# Designing a nanobody against a DUF3224 protein

The target is a DUF3224 domain-containing protein from Planctomycetota.

Target sequence: MRIQCEGWWQQEFLGKQAMEPLSLDFRDGAISGSGRDVVGPFTMTGMIREGSVAIDKQYVGQHSARYLGQFDGEGSMQGTWHIGTMTGPWMIYLRGKNAAGADVADVRIVGE

Starting nanobody: EVQLVESGGGLVQAGGSLRLSCAASGFTGSIIFMTWYRQAPGKEREWVAAILSSGTINYADSVKGRFTISRDNSKNTVYLQMNSLKPEDTAVYYCNVLPAIGRGRADQYWGQGTQVTVSS

This is the structural model for those sequences.
């Protein structure tokens, strides 16, 4: 199930930084996708298992960040990101965006 | 091994200028960001200015219009031009960098600090 998401991460001197666009595919507990933020384009690969979220965010041709957190069962995930000893918060909303609006009911099954 | 060499600190009168430098070496990829922090006696360390590999620059409000951060990628060096210095700018200034260290890894490194003292 592919979802256009809204997300952000926060870092001390950069403040809150949007991930726009952010497109994630959820299949059998696996997460894959891509997006862009102030650092550049990235891919995401990861897992949801029993509400726990772990994502490897790979900036294309650059470094990676590890996103660890929880899915709330209602369409949001949040936690802490890590680049070595550097860390900060993140959040991703699974709100699928189209002209007709997202099917929020479909996003609840990504945690199953 | 990543190494940072800071320089340019010293004693200056209020209204004066100093230029800090931080040269980074011992890495194989680009430096993702370079940041100056400072810590005054009895205070918590605070960020001052940051520059990303993309060229994005941020300043703390207390230094906007007076301080300018820049980088020279050919030398892997970040600079902090400090103008219109005030006694409240007195602090140890620290360089912090996030280099890519190969195979997709990165981590941050701190310099030893350079003292800036602004007399009234």
């Amino acid at each position: 199930m592919r979802i256009q998401c809204e997300g952000w991460w926060q870092q001390e001197f950069l403040g809150k930084q949007a991930m726009e666009p952010l497109s994630l595919d959820f299949r059998d507990g696996a997460i894959s996708g891509s997006g862009r933020d102030v650092v550049g384009p990235f891919t995401m690969t990861g897992m949801i298992r029993e509400g726990s979220v772990a994502i490897d965010k790979q900036y294309v041709g650059q470094h990676s960040a590890r996103y660890l957190g929880q899915f709330d069962g209602e369409g949001s995930m949040q936690g802490t990101w890590h680049i070595g000893t550097m860390t900060g918060p993140w959040m991703i909303y699974l709100r699928g965006k189209n002209a007709a609006g997202a099917d929020v009911a479909d996003v609840r099954i990504v945690g199953e | 091994e990543v190494q940072l060499v800071e320089s340019g600190g010293g004693l200056v009168q209020a209204g004066g200028s100093l230029r800090l430098s931080c040269a980074a070496s011992g890495f194989t990829g680009s430096i993702i960001f370079m940041t100056w922090y400072r810590q005054a006696p009895g205070k918590e360390r605070e960020w001052v200015a940051a520059i990303l590999s993309s060229g994005t620059i941020n300043y703390a409000d207390s230094v906007k219009g007076r301080f300018t951060i820049s980088r020279d990628n050919s030398k892997n060096t970040v600079y902090l031009q400090m103008n219109s210095l005030k006694p409240e700018d007195t602090a140890v200034y620290y360089c912090n960098v996030l280099p890519a260290i190969g195979r997709g890894r990165a981590d941050q490194y701190w310099g030893q600090g350079t003292q800036v003292t602004v007399s009234s």

All structures and binding outcomes here are model predictions, so experiments might show something different.

## Trial 1: D107S

Q: D107, in the binder's CDR3, rests against target loop residues G84 and T85 and hydrogen-bonds to both the backbone and side chain of T85. What does D107S do?

A: Predicted affinity decreases, and the starting design remains the incumbent. The variant cannot be placed reliably on the target. Serine is shorter than aspartate and uncharged, so it may be unable to hold T85 in the same way.

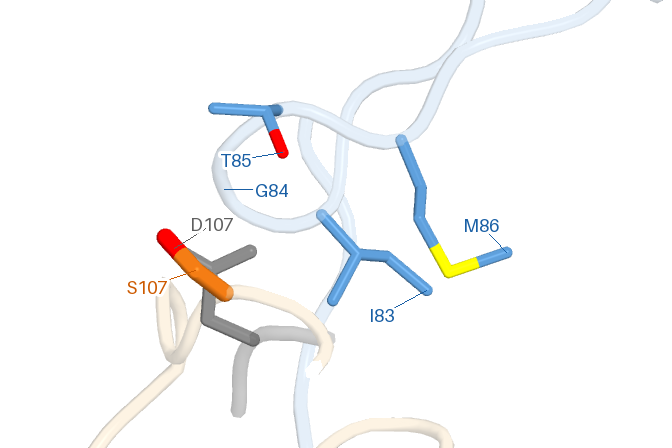
D107S, with the old side chain in gray, the new one in orange, and target I83, G84, T85 and M86 in blue. The close-ups each come from a single predicted structure, whose polar contacts are dashed; the discussion ignores those that don't recur across predictions.

## Trial 2: Q108K

Q: Next along CDR3, Q108 lies against the target's M86. How does Q108K fare?

A: It is predicted to bind more weakly, so glutamine stays. The lysine's contacts are uncertain, but a positive charge may be a poor neighbor for the nonpolar methionine.

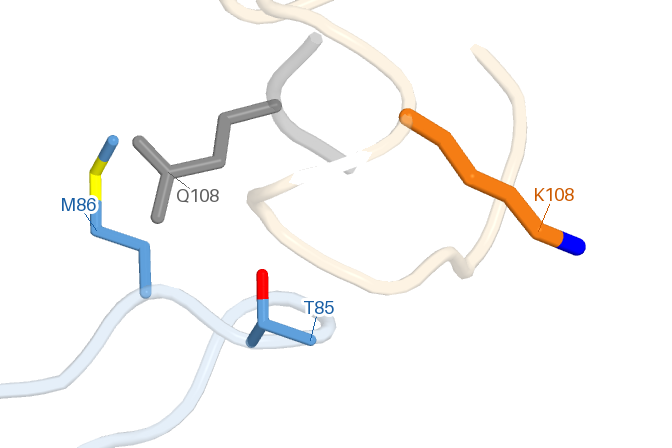
Q108K overlaid on the earlier design's pose, beside target T85 and M86.

## Trial 3: G104R and Q108E

Q: In CDR3, the backbone of G104 hydrogen-bonds to target S64, while Q108 touches target M86. What follows from combining G104R and Q108E?

A: The pair comes out behind in the prediction and is dropped. No dependable structure emerges. Arginine could crowd or stiffen the loop, and glutamate puts a charge beside target M86, so either swap might be responsible.

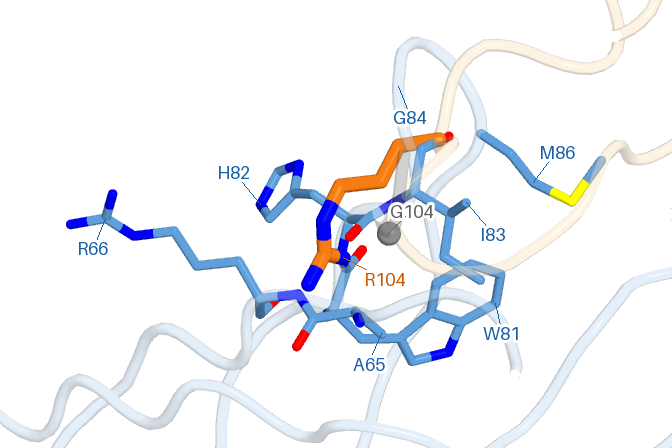
G104R overlaid on the earlier design's pose, near target residues including A65, R66, W81 and I83.

## Trial 4: T56E and L98I

Q: T56 in CDR2 only grazes target V38, and L98 in CDR3 sits against target I83 and M86. What happens with T56E plus L98I?

A: Predicted binding is weaker, and neither swap is kept. The binding geometry is unresolved. A charge near the target's valine could be costly, as could isoleucine's branch close to the backbone, and this trial cannot separate the two.

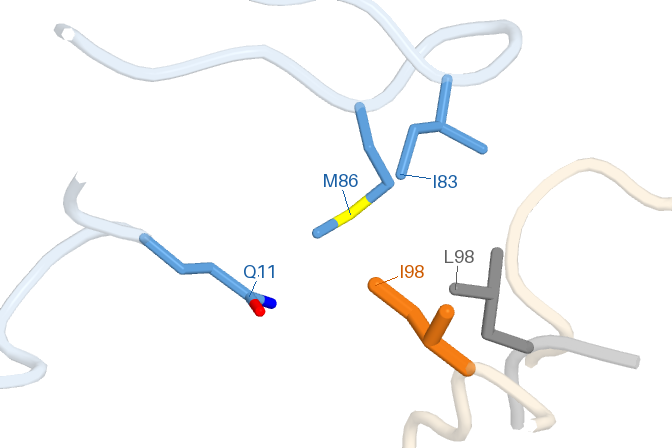
L98I with target Q11, I83 and M86.

## Trial 5: T35V and G102T

Q: T35 in CDR1 meets the ring of target F13, whereas G102 in CDR3 has no lasting contact with the target. Where do T35V and G102T take the design?

A: The variant is predicted to bind more tightly and becomes the incumbent. V35 still meets target F13, and T102 finds no regular partner. Elsewhere, binder I32 gains contact with target Q62, binder L98 leaves target M86, and binder G104 loses its hydrogen bonds to target S64. Valine replaces threonine's hydroxyl with a methyl group, which plausibly suits an aromatic neighbor, although this trial alone cannot credit either swap.

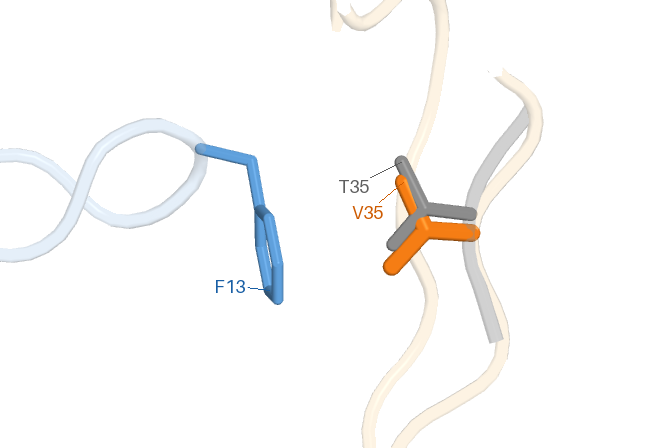
T35V beside target F13.

## Trial 6: S54L

Q: S54 in CDR2 just brushes V38 in a target loop. What is the effect of S54L, which offers a larger, nonpolar side chain?

A: It scores below the incumbent in the prediction, so serine remains. With no trustworthy placement for the variant, the contacts offer no explanation. A nonpolar neighbor is evidently no guarantee that leucine will help.

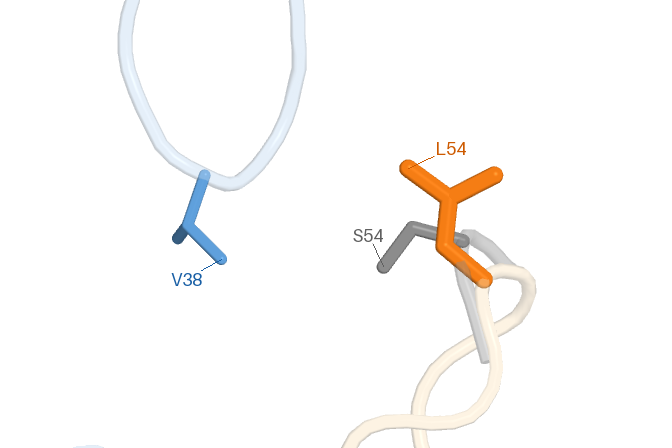
S54L beside target V38.

## Trial 7: I32S

Q: I32 in CDR1 leans on Q62 and H63, polar residues in a target strand. How does the design respond to I32S?

A: Predicted affinity increases, and the swap is carried forward. S32 stays against target H63 and now hydrogen-bonds to its backbone and side chain. In CDR2, L52 gains contact with target V39, and S53 forms a hydrogen bond to target Q62. The hydroxyl probably satisfies polar groups that isoleucine could only cover, and the smaller side chain may let CDR2 settle closer.

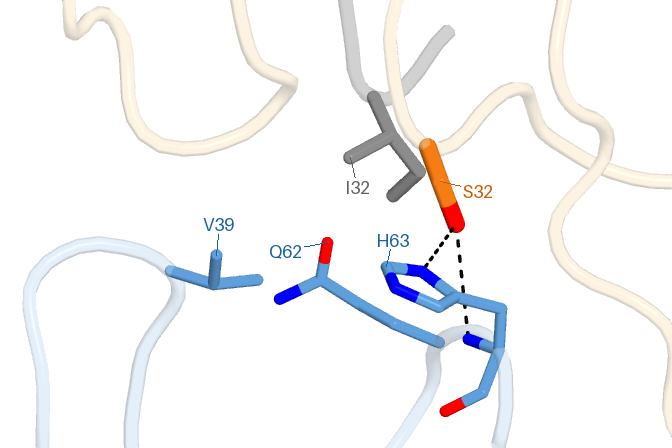
I32S with target V39, Q62 and H63.

## Trial 8: F33M

Q: The ring of F33 in CDR1 contacts target F13 and M86. What does F33M, a swap to a flexible nonpolar chain, produce?

A: Weaker predicted binding, which leaves the incumbent in place. M33 reaches the same partners. Binder Q108 gains a hydrogen bond to target T85, while framework Y37 loses its bond to target E12. A flat, rigid ring may fit this patch more closely than methionine does.

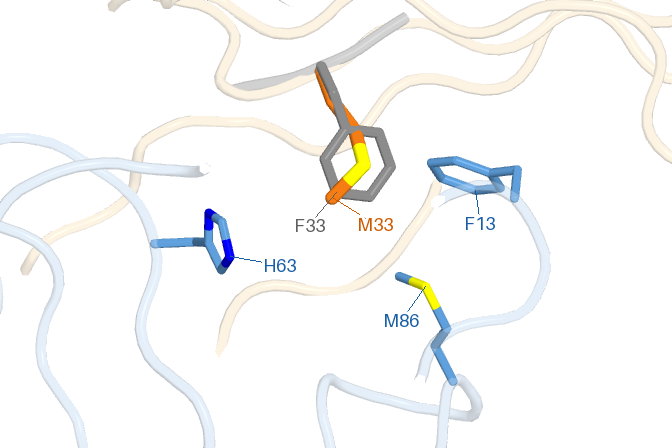
F33M with target F13, H63 and M86.

## Trial 9: D107T and Q108R

Q: In the incumbent's CDR3, D107 touches target G84 and hydrogen-bonds to the backbone of target T85, and Q108 lies on target M86. What comes of D107T with Q108R?

A: Predicted affinity decreases sharply, and both swaps are discarded. The new contacts cannot be read with confidence. Together the swaps remove a negative charge and add a positive one, changes that were each unfavorable in trials 1 and 2, so both may contribute.

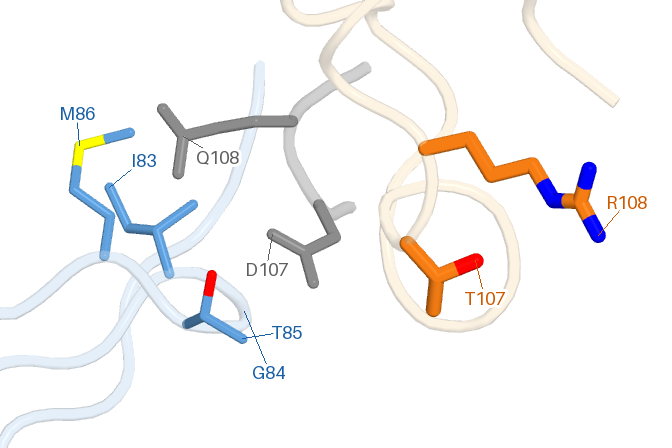
D107T and Q108R overlaid on the earlier design's pose, with target I83, G84, T85 and M86.

## Trial 10: S32Q

Q: Binder S32 nestles against target H63 and hydrogen-bonds to it. What happens when S32Q supplies a longer polar side chain?

A: The variant comes out far behind in the prediction, and serine is retained. Q32 still touches target H63, but the hydrogen bonds vanish. Binder L52 also loses target V39, and binder S53 loses its bond to target Q62. Polarity alone seems insufficient: glutamine is probably too long to align its amide here.

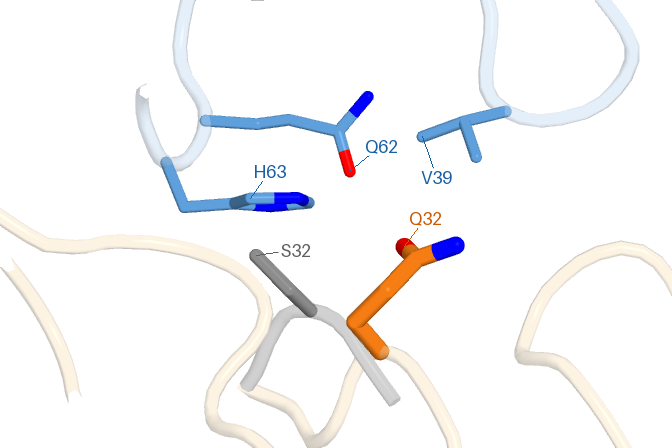
S32Q with target V39, Q62 and H63.

## Trial 11: L98F and D107E

Q: In CDR3, L98 now contacts target H63 and I83, while D107 holds the target loop at G84 and T85. L98F and D107E enlarge both while keeping their general chemistry. What is the result?

A: Predicted binding is much weaker, so the incumbent stands. F98 contacts target I83 and M86, while E107 scarcely reaches target G84 and lacks the bond to T85. Binder F33 picks up target H63, and binder Q108 hydrogen-bonds to target T85, without making up the loss. Glutamate's extra length may misplace the carboxylate, though the bulkier F98 could share the blame.

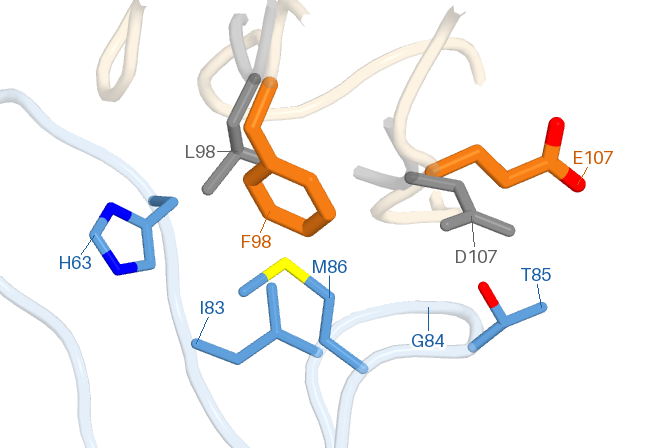
L98F and D107E with target H63, I83, G84, T85 and M86.

## Trial 12: S32K

Q: S32K puts a long, positively charged side chain where the binder's serine hydrogen-bonds to target H63. How does it compare?

A: It is predicted to bind far more weakly and is set aside. No clear binding arrangement is found. Since isoleucine and glutamine also trail serine, limited room is a likely cause, perhaps compounded by the charge.

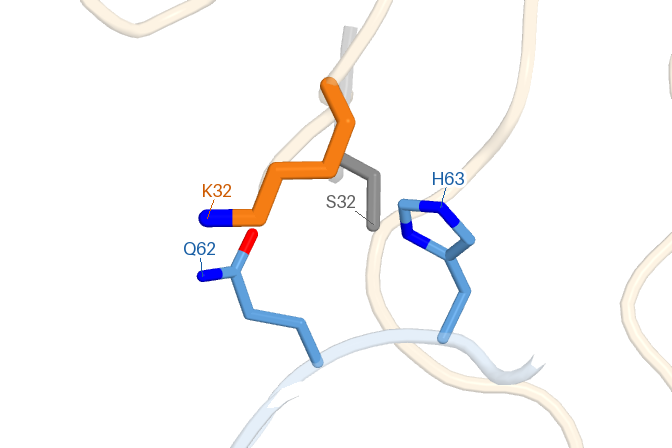
S32K with target Q62 and H63.

## Trial 13: F33L and L98R

Q: Binder F33 covers target F13 and M86, and binder L98 adjoins target H63 and I83. What do F33L and L98R do together?

A: The pair scores far below the incumbent in the prediction and goes no further. Its position on the target is uncertain. Losing the ring and bringing a charge into largely nonpolar surroundings are both plausible causes.

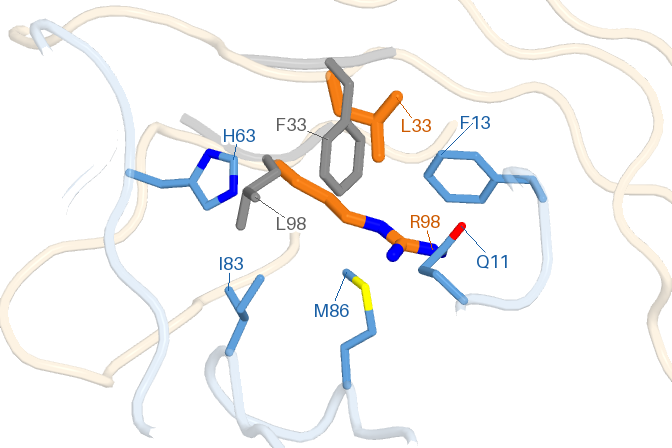
L98R and F33L overlaid on the earlier design's pose, with target Q11, F13, H63, I83 and M86.

## Trial 14: A100M and A106K

Q: In CDR3, A100 sits against target Q62, and A106 shares a backbone-to-backbone hydrogen bond with target G84. How do A100M and A106K affect the design?

A: There is a large decrease in predicted affinity, so both alanines stay. The modelled complex is too uncertain to interpret. These positions may lie too close to the target for long side chains, but neither swap is tested alone.

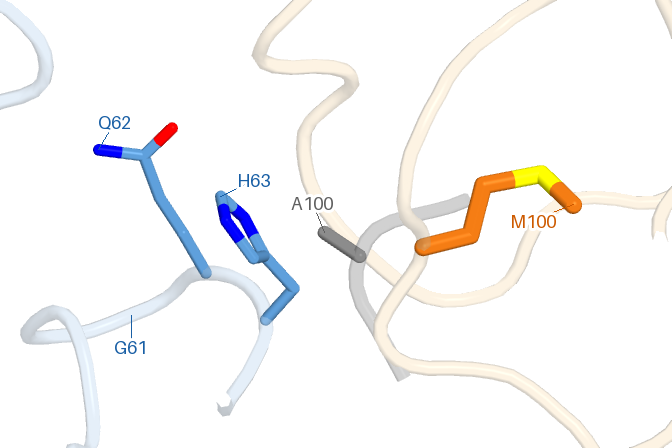
A100M with target G61, Q62 and H63.

## Trial 15: F33Y and S53N

Q: F33 in CDR1 rests on target F13 and M86, and S53 in CDR2 hydrogen-bonds to target Q62. What do you expect from F33Y with S53N?

A: Predicted binding is stronger, and both swaps enter the incumbent. Y33 keeps the same partners, while N53 makes only glancing contact with target Q62. Packing grows elsewhere, with binder Y37, L52 and L98 meeting target E12, V38 and M86, respectively. Tyrosine preserves the ring, and the gain may reflect a snugger fit overall, though it cannot be assigned to one swap.

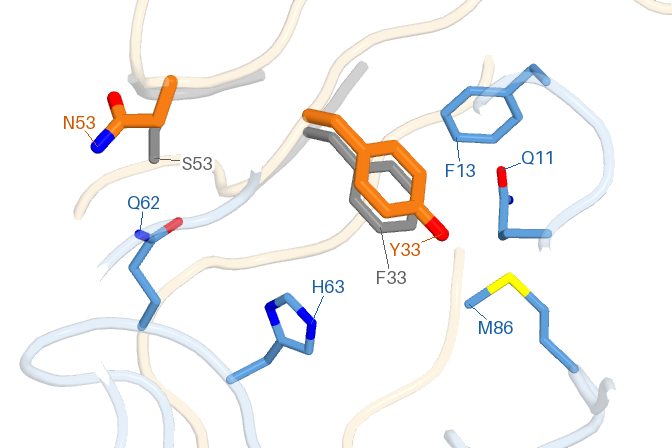
F33Y and S53N with target Q11, F13, Q62, H63 and M86.

## Trial 16: T102G

Q: T102 in CDR3 has no consistent partner on the target. What happens when T102G restores the original glycine?

A: Predicted affinity is essentially unchanged, and the incumbent keeps threonine. Glycine makes no sustained contact either. This suggests that T35V supplies the gain in trial 5, although other positions have changed since then.

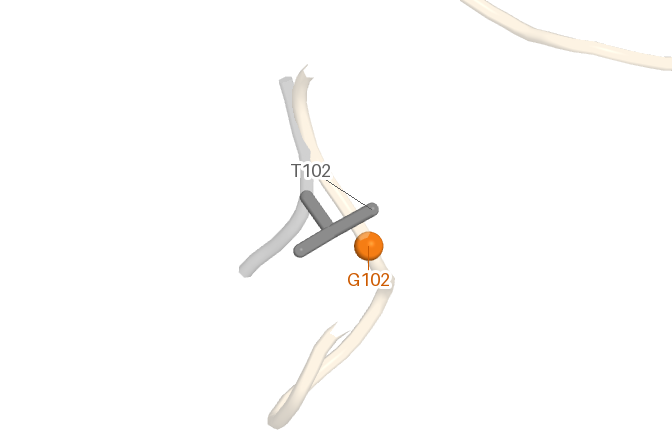
T102G, with no target residue near enough to be drawn.

## The final design

The best design overall comes from trial 15 and carries I32S, F33Y, T35V, S53N and G102T. It comes out far ahead of the start in the prediction, and its interface is modelled with moderate confidence.

Final nanobody: EVQLVESGGGLVQAGGSLRLSCAASGFTGSISYMVWYRQAPGKEREWVAAILNSGTINYADSVKGRFTISRDNSKNTVYLQMNSLKPEDTAVYYCNVLPAITRGRADQYWGQGTQVTVSS

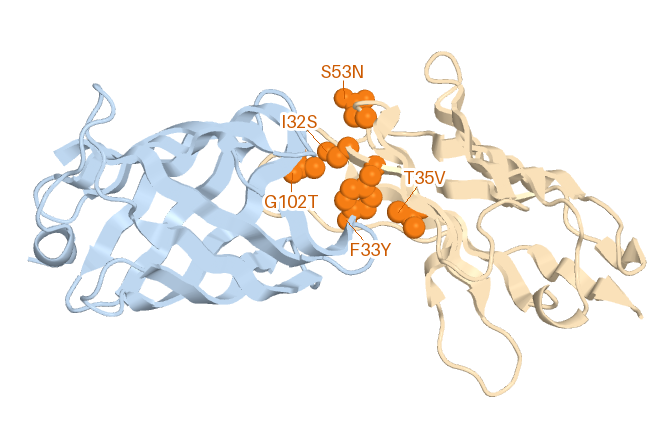
The final complex, with the target in pale blue, the binder in pale orange, and side chains that differ from the start as orange spheres.

## What this target wants from a binder

The predictions favor nonpolar cover over target F13, I83 and M86. On the binder, that means an aromatic ring at 33, probably valine at 35, and leucine at 98, although replacements for L98 are tested only in pairs. Binder Y37, W47, A50, L52 and N58 extend the interface across target E12, F13, L14, V38 and V39, but are never varied.

At target H63, the predictions favor a small hydrogen-bonding side chain at binder position 32, where serine leads isoleucine, glutamine and lysine. Along target G84 to M86, they favor aspartate at binder position 107 and neutral glutamine at 108. Binder position 102 accepts glycine or threonine about equally.

The changes to avoid, by these predictions, are bulk at binder position 32, loss of the ring at 33, leucine at 54, loss of the aspartate at 107 and a positive charge at 108. Paired swaps also suggest keeping position 98 uncharged and positions 100 and 106 small.